Recognition of a LuxR-related regulator by an antibody Fv

A phenylalanine projects from a loop of this target, a LuxR C-terminal-related transcriptional regulator from Flavobacteriaceae. Beside it, helices present a mixture of leucines and charged side chains to an antibody Fv. All structures here are models, and every effect on binding is a prediction drawn from them, not a measurement.

Target: MNSQELAYSIKSLTPKEKSIVELIVLGNSTKQIAEKLFNSKRTIDTHRQNIAVKFNRCGQGRLFLFLIENKSRILKMLAPTTPPAFINNMNQSQYDSFSY

Starting Fv: VH: QVQLVQSGAEVKKPGASVKVSCKASGYTFTDYVISWVRQAPGQGIEWMGWIKPSDDLTNYAQKVQGRVTMTTDRSTSTAYMDLRSLRSDDTAVYYCARTELPADDTHLLISGMAVWGQGTTVTVSS VL: DVVMTQSPLSLPVTLGQPASISCRSSQSLLFLRGNSALNWFQQRPGQSPRRLIYKASYRASGVPDRFSGSGSGTDFTLKISRVEAEDVGFYYCMQDDNLPYTFGGGTKVEIK

Numbering is sequential along each chain. Binder residues are marked VH or VL, and unmarked residues belong to the target. Each round is built on and compared with the reference, the best design so far.

At the start, the phenylalanine, F38, is surrounded by VH V33, W50, K52, A103 and I110, and VH K52 hydrogen-bonds to its backbone. CDR-L1 lies against S19, E22, L23 and K36. Salt bridges join VH D105 to K16, VL D97 to K36 and VL K55 to D96.

Round 1 tests VL R33P/Y54V, which is expected to be a far weaker binder. In the reference, VL R33 of CDR-L1 hydrogen-bonds through its backbone to E22 and rests against P80 and Y100, while framework residue VL Y54 only grazes Q92 and D96. The variant cannot be placed on the target with confidence. Proline has no amide hydrogen and restricts the backbone, so it may disrupt the bond to E22, although the two mutations are not separated.

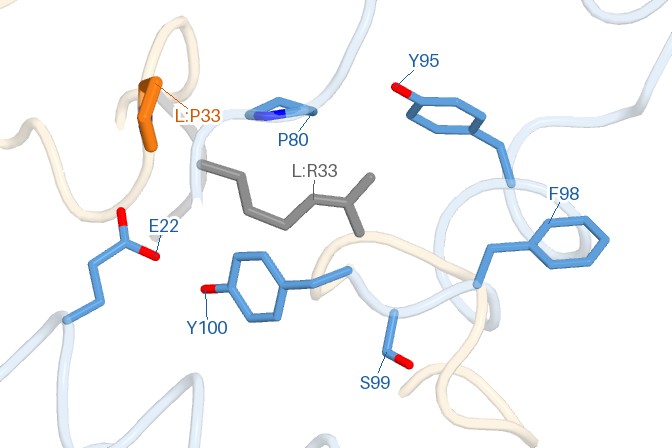
VL R33P laid onto the earlier pose near target E22, P80 and Y100, with the old side chain gray, the new one orange and target residues blue. Only one of the repeated predictions is pictured each time, with dashes for its possible hydrogen bonds; the text goes by what most predictions agree on, which may be fewer bonds.

In round 2, VL S36W is predicted to be beneficial and becomes the reference. Neither serine nor tryptophan at this CDR-L1 position touches the target steadily. The pose shifts, and VH D105, H107 and L108 lose their packing against K16, S97 and P15, respectively. These contacts do not explain the gain; the bulky indole may act indirectly, by bracing the loops.

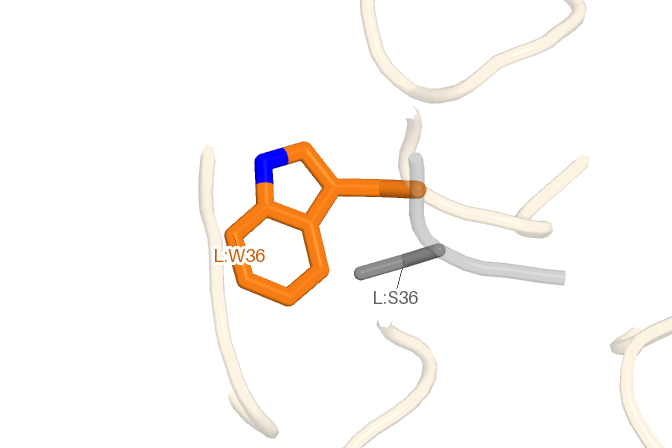
VL S36W, with no target residue close enough to draw.

Round 3 introduces VH I110D and is predicted to be neutral. The CDR-H3 isoleucine, which now lies against Q92, gives way to an aspartate with no lasting contact. As the pose adjusts, VL W36 meets Q94, perhaps offsetting the loss. The mutation is set aside.

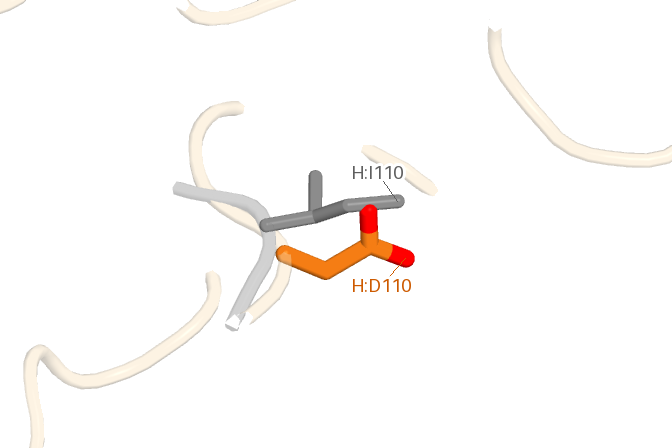
VH I110D, with the old binder laid onto the new pose and no target residue close enough to draw.

VH D104S/VL R59K, in round 4, is expected to bind about as well as the reference, which stands. Neither original residue engages the target. Despite a shift in pose, the new CDR-H3 serine only brushes P15, and the CDR-L2 lysine keeps the arginine's charge without finding a partner.

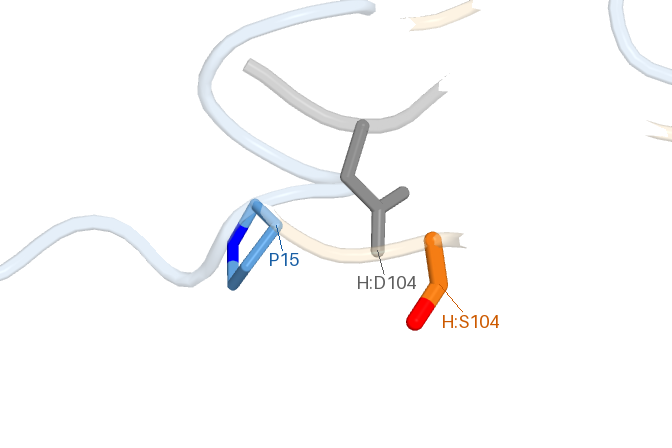
VH D104S beside target P15.

Round 5 combines VH Y32I/E100R/P102S/I110D, giving a design predicted to bind better that takes over as the reference. VH Y32 in CDR-H1 gives up a marginal contact with Y95, VH I110 leaves Q92, and none of the new side chains holds on to the target. The pose moves, so a change in loop shape is plausible, but the contacts offer no explanation. VH I110D was neutral alone, and no single mutation can be credited.

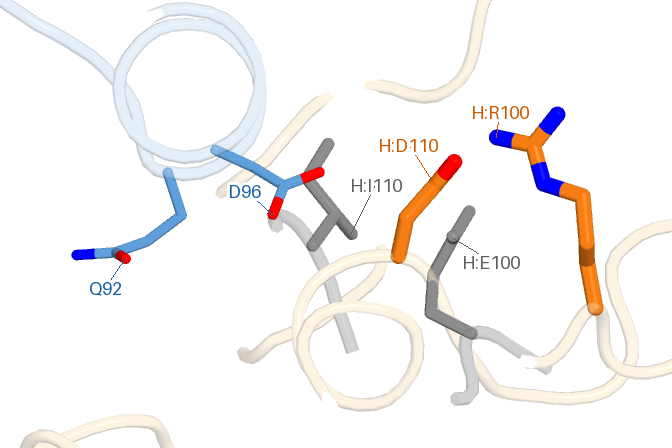
VH I110D and VH E100R with target Q92 and D96.

For round 6, VH L108F/VL F31Y/G34E/N98D is predicted to be strongly deleterious and is discarded. VL F31 lies against L23 and K36; the tyrosine keeps K36 and hydrogen-bonds to its backbone, but leaves L23 as the pose shifts. VL D98 in CDR-L3 turns a glancing contact into a salt bridge with K36, while VH position 108 stays clear of the target. VL E34, like the glycine before it, skims E22. Bringing like charges together there, or removing a flexible glycine, may cost more than the new polar bonds return.

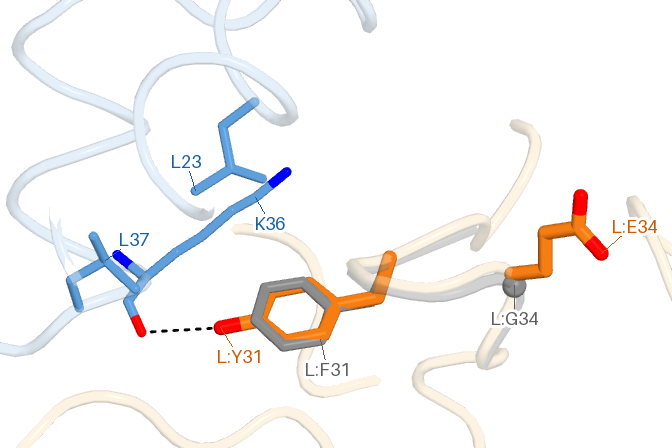
VL F31Y and VL G34E with target L23, K36 and L37.

Round 7, VH W50I/VL Y58N, is expected to be a weaker binder, so the reference holds. Isoleucine in CDR-H2 still meets F38, but offers less surface than tryptophan and no aromatic ring. In CDR-L2, asparagine loses the tyrosine's light contacts with M90, N91 and S93. In the shifted pose, VH L57 reaches F38 and VL F31 leaves L23. Either lost ring could account for the decline.

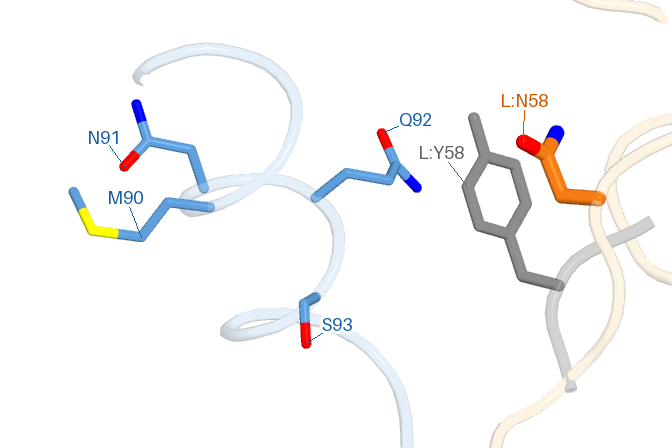
VL Y58N with target M90, N91, Q92 and S93.

No appreciable change is predicted for VH L108M/VL Y54Q in round 8, and it is not retained. Leucine and methionine alike make no steady contact from CDR-H3, and the framework glutamine just reaches Y95 and D96. Although the pose moves, both positions appear tolerant here.

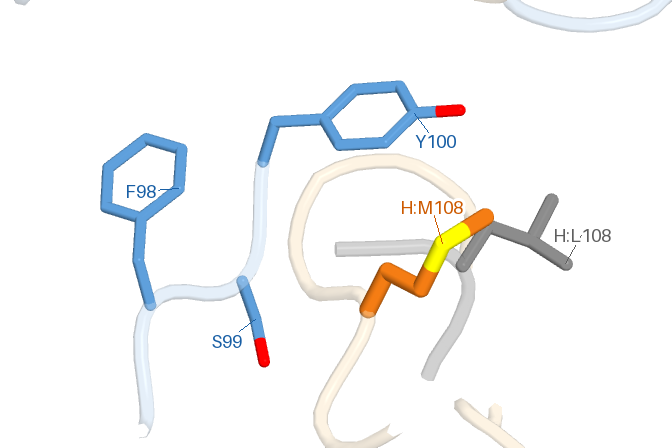
VH L108M with target F98, S99 and Y100, the old binder laid onto the new pose.

Round 9 brings VH L57Q/VL R33Y/N35S/Y58S, which is predicted to bind worse and is dropped. In CDR-H2, VH L57 packs against N39 and S40; glutamine hydrogen-bonds to their backbone but packs only against N39. VL Y33 preserves the backbone bond to E22, adds a hydrogen bond to S19 and lies against T82 and P84. VL position 35 makes no contact either way, and VL S58 lacks the tyrosine's slight reach to the target. The pose shifts, and the new hydrogen bonds may not repay the cost of stripping water from polar groups.

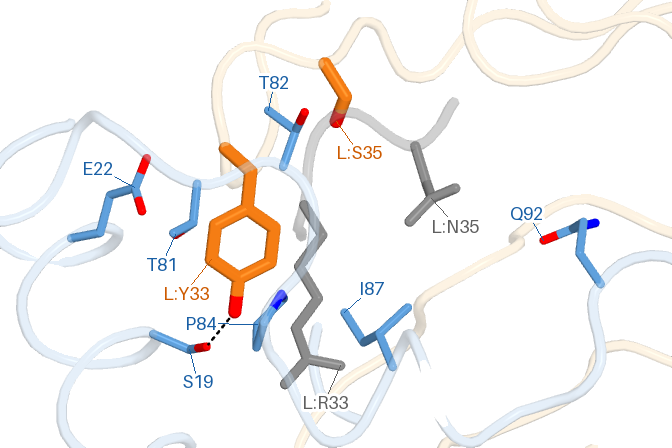
VL R33Y and VL N35S with target residues including S19, E22, T82 and P84.

In round 10, the reversion VH R100E is predicted to be neutral, and arginine stays. Neither residue contacts the target steadily. This indifference to charge suggests that VH E100R contributed little by itself in round 5.

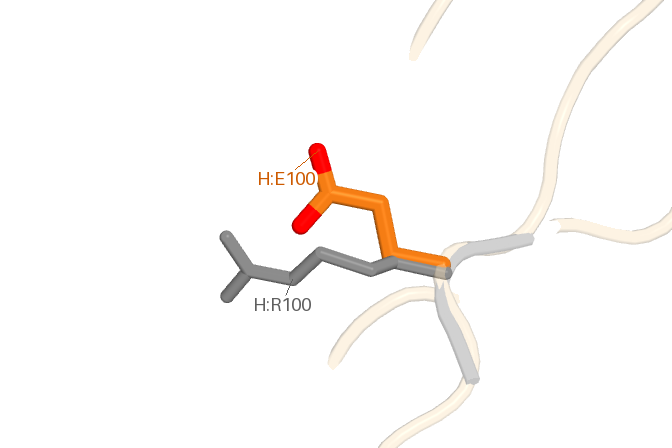
VH R100E, with the old binder laid onto the new pose and no target residue close enough to draw.

VH L101N, in round 11, is expected to leave binding essentially unchanged and is not adopted. The CDR-H3 leucine packs against F38, whereas asparagine does not. VH T99 moves against the ring as the pose shifts, suggesting that a neighbor can fill this side of the pocket.

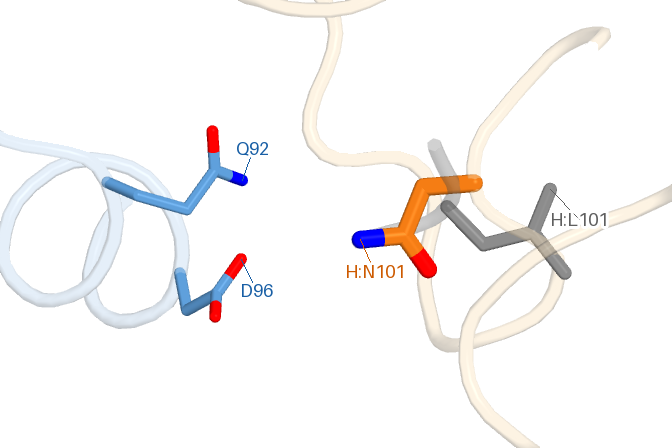
VH L101N with target Q92 and D96, the old binder laid onto the new pose.

Round 12 tests VL L30V/L32S, predicted to be deleterious; the reference is kept. VL L32 spans S19, E22 and L23, but serine only grazes E22 and L26. VL V30 trades the leucine's faint contact with L26 for a backbone hydrogen bond to K36, in a different pose altogether. Losing the nonpolar bulk of VL L32 probably helps unseat CDR-L1.

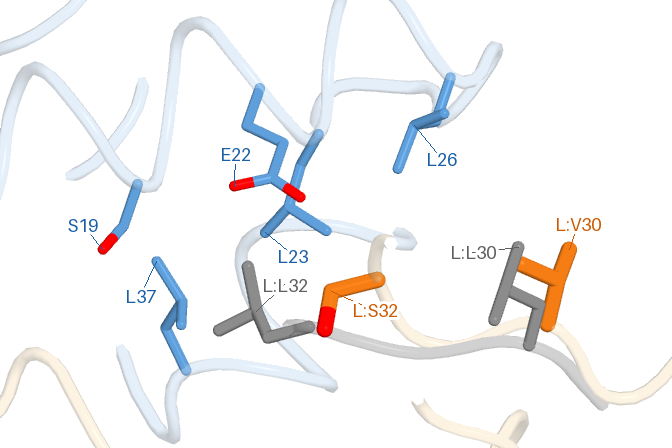
VL L32S and VL L30V with target S19, E22, L23, L26 and L37.

With VH S102P/VL R33N, round 13 is expected to yield a stronger binder, the new reference. VL N33 retains the backbone bond to E22 and adds packing against P80. The restored CDR-H3 proline makes no contact itself, but in the shifted pose VH D105 packs against S19 and VH L108 against L37 and F38, while VL F31 leaves L23. A stiffer CDR-H3 or a more compact side chain in CDR-L1 could each allow this fit.

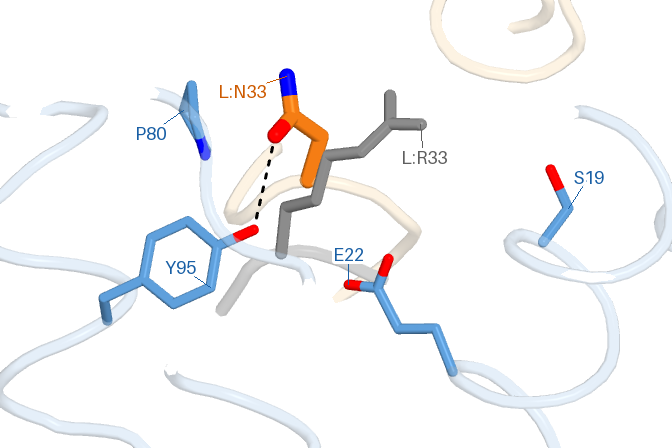
VL R33N with target S19, E22, P80 and Y95.

Round 14 makes VL L32Q/N33M, which is predicted to bind worse and is not carried forward. Glutamine still packs against E22 and L23 and hydrogen-bonds to S19. Methionine keeps the backbone bond to E22 but exchanges P80 for packing against E22, L26 and L75. Meanwhile VH D105 slips from S19 and L37, and VH L108 from L37. The local gains seem to come at the expense of CDR-H3.

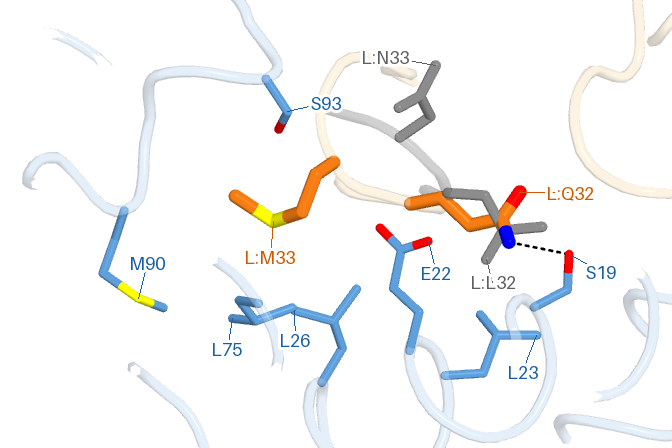
VL N33M and VL L32Q with target residues including S19, E22, L23, L26 and L75.

In round 15, VL L30M/Y58I is expected to be a weaker binder, leaving the reference in place. Methionine brushes L26 just as leucine does, and isoleucine reaches Y95 where the tyrosine has no steady contact. However, the pose shifts and VH D105 again loses S19 and L37. One or both original residues may help position the loops.

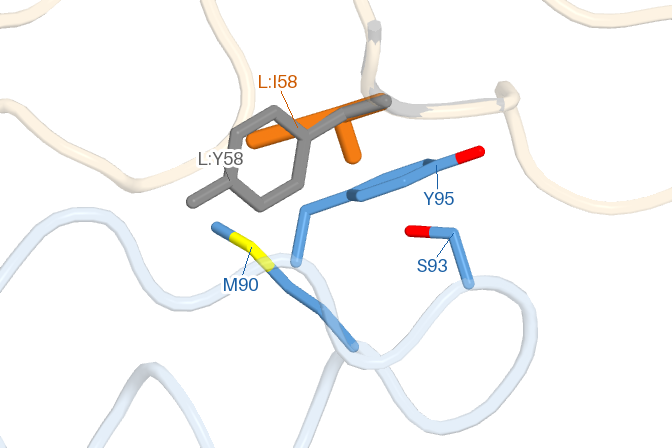
VL L30M's companion mutation, VL Y58I, with target M90, S93 and Y95, the old binder laid onto the new pose.

The best design overall is that of round 13, which carries VH Y32I/E100R/I110D/VL R33N/S36W. It is predicted to bind far better than the starting Fv, with a confidently modeled interface.

Final Fv: VH: QVQLVQSGAEVKKPGASVKVSCKASGYTFTDIVISWVRQAPGQGIEWMGWIKPSDDLTNYAQKVQGRVTMTTDRSTSTAYMDLRSLRSDDTAVYYCARTRLPADDTHLLDSGMAVWGQGTTVTVSS VL: DVVMTQSPLSLPVTLGQPASISCRSSQSLLFLNGNWALNWFQQRPGQSPRRLIYKASYRASGVPDRFSGSGSGTDFTLKISRVEAEDVGFYYCMQDDNLPYTFGGGTKVEIK

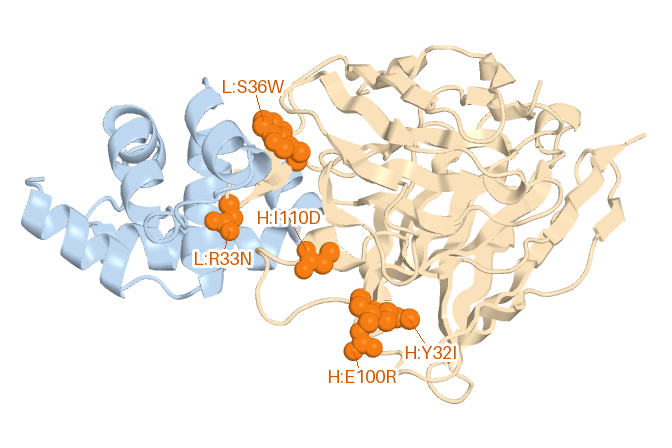
The final complex, with the target pale blue, the binder pale orange and side chains that differ from the start as orange spheres.

The predictions favor a largely hydrophobic pocket for F38, built from VH V33, W50, K52, L101 and L108, with VH K52 bonding to the target backbone and VH L57 covering N39 and S40. Within it, VH position 101 tolerates a polar replacement. On the helices, they favor leucine at VL 32 against S19, E22 and L23, and a compact asparagine at VL 33 whose backbone bonds to E22. Acidic VH D105 and VL D97 pair with K16 and K36, while VL F31 and L99 rest against K36 and E35. Tryptophan at VL 36, which ends up against Q94, is the one mutation predicted to help on its own.

The changes to avoid are less certain, since each came with other mutations: proline at VL 33, polar residues at VL 32, an acid at VL 34 beside E22, and replacement of VH W50, VH L57, VL L30, VL F31 or VL Y58. Extra hydrogen bonds and salt bridges repeatedly appear in designs predicted to bind worse, so the models favor preserving the joint fit of CDR-L1 and CDR-H3 over adding polar contacts.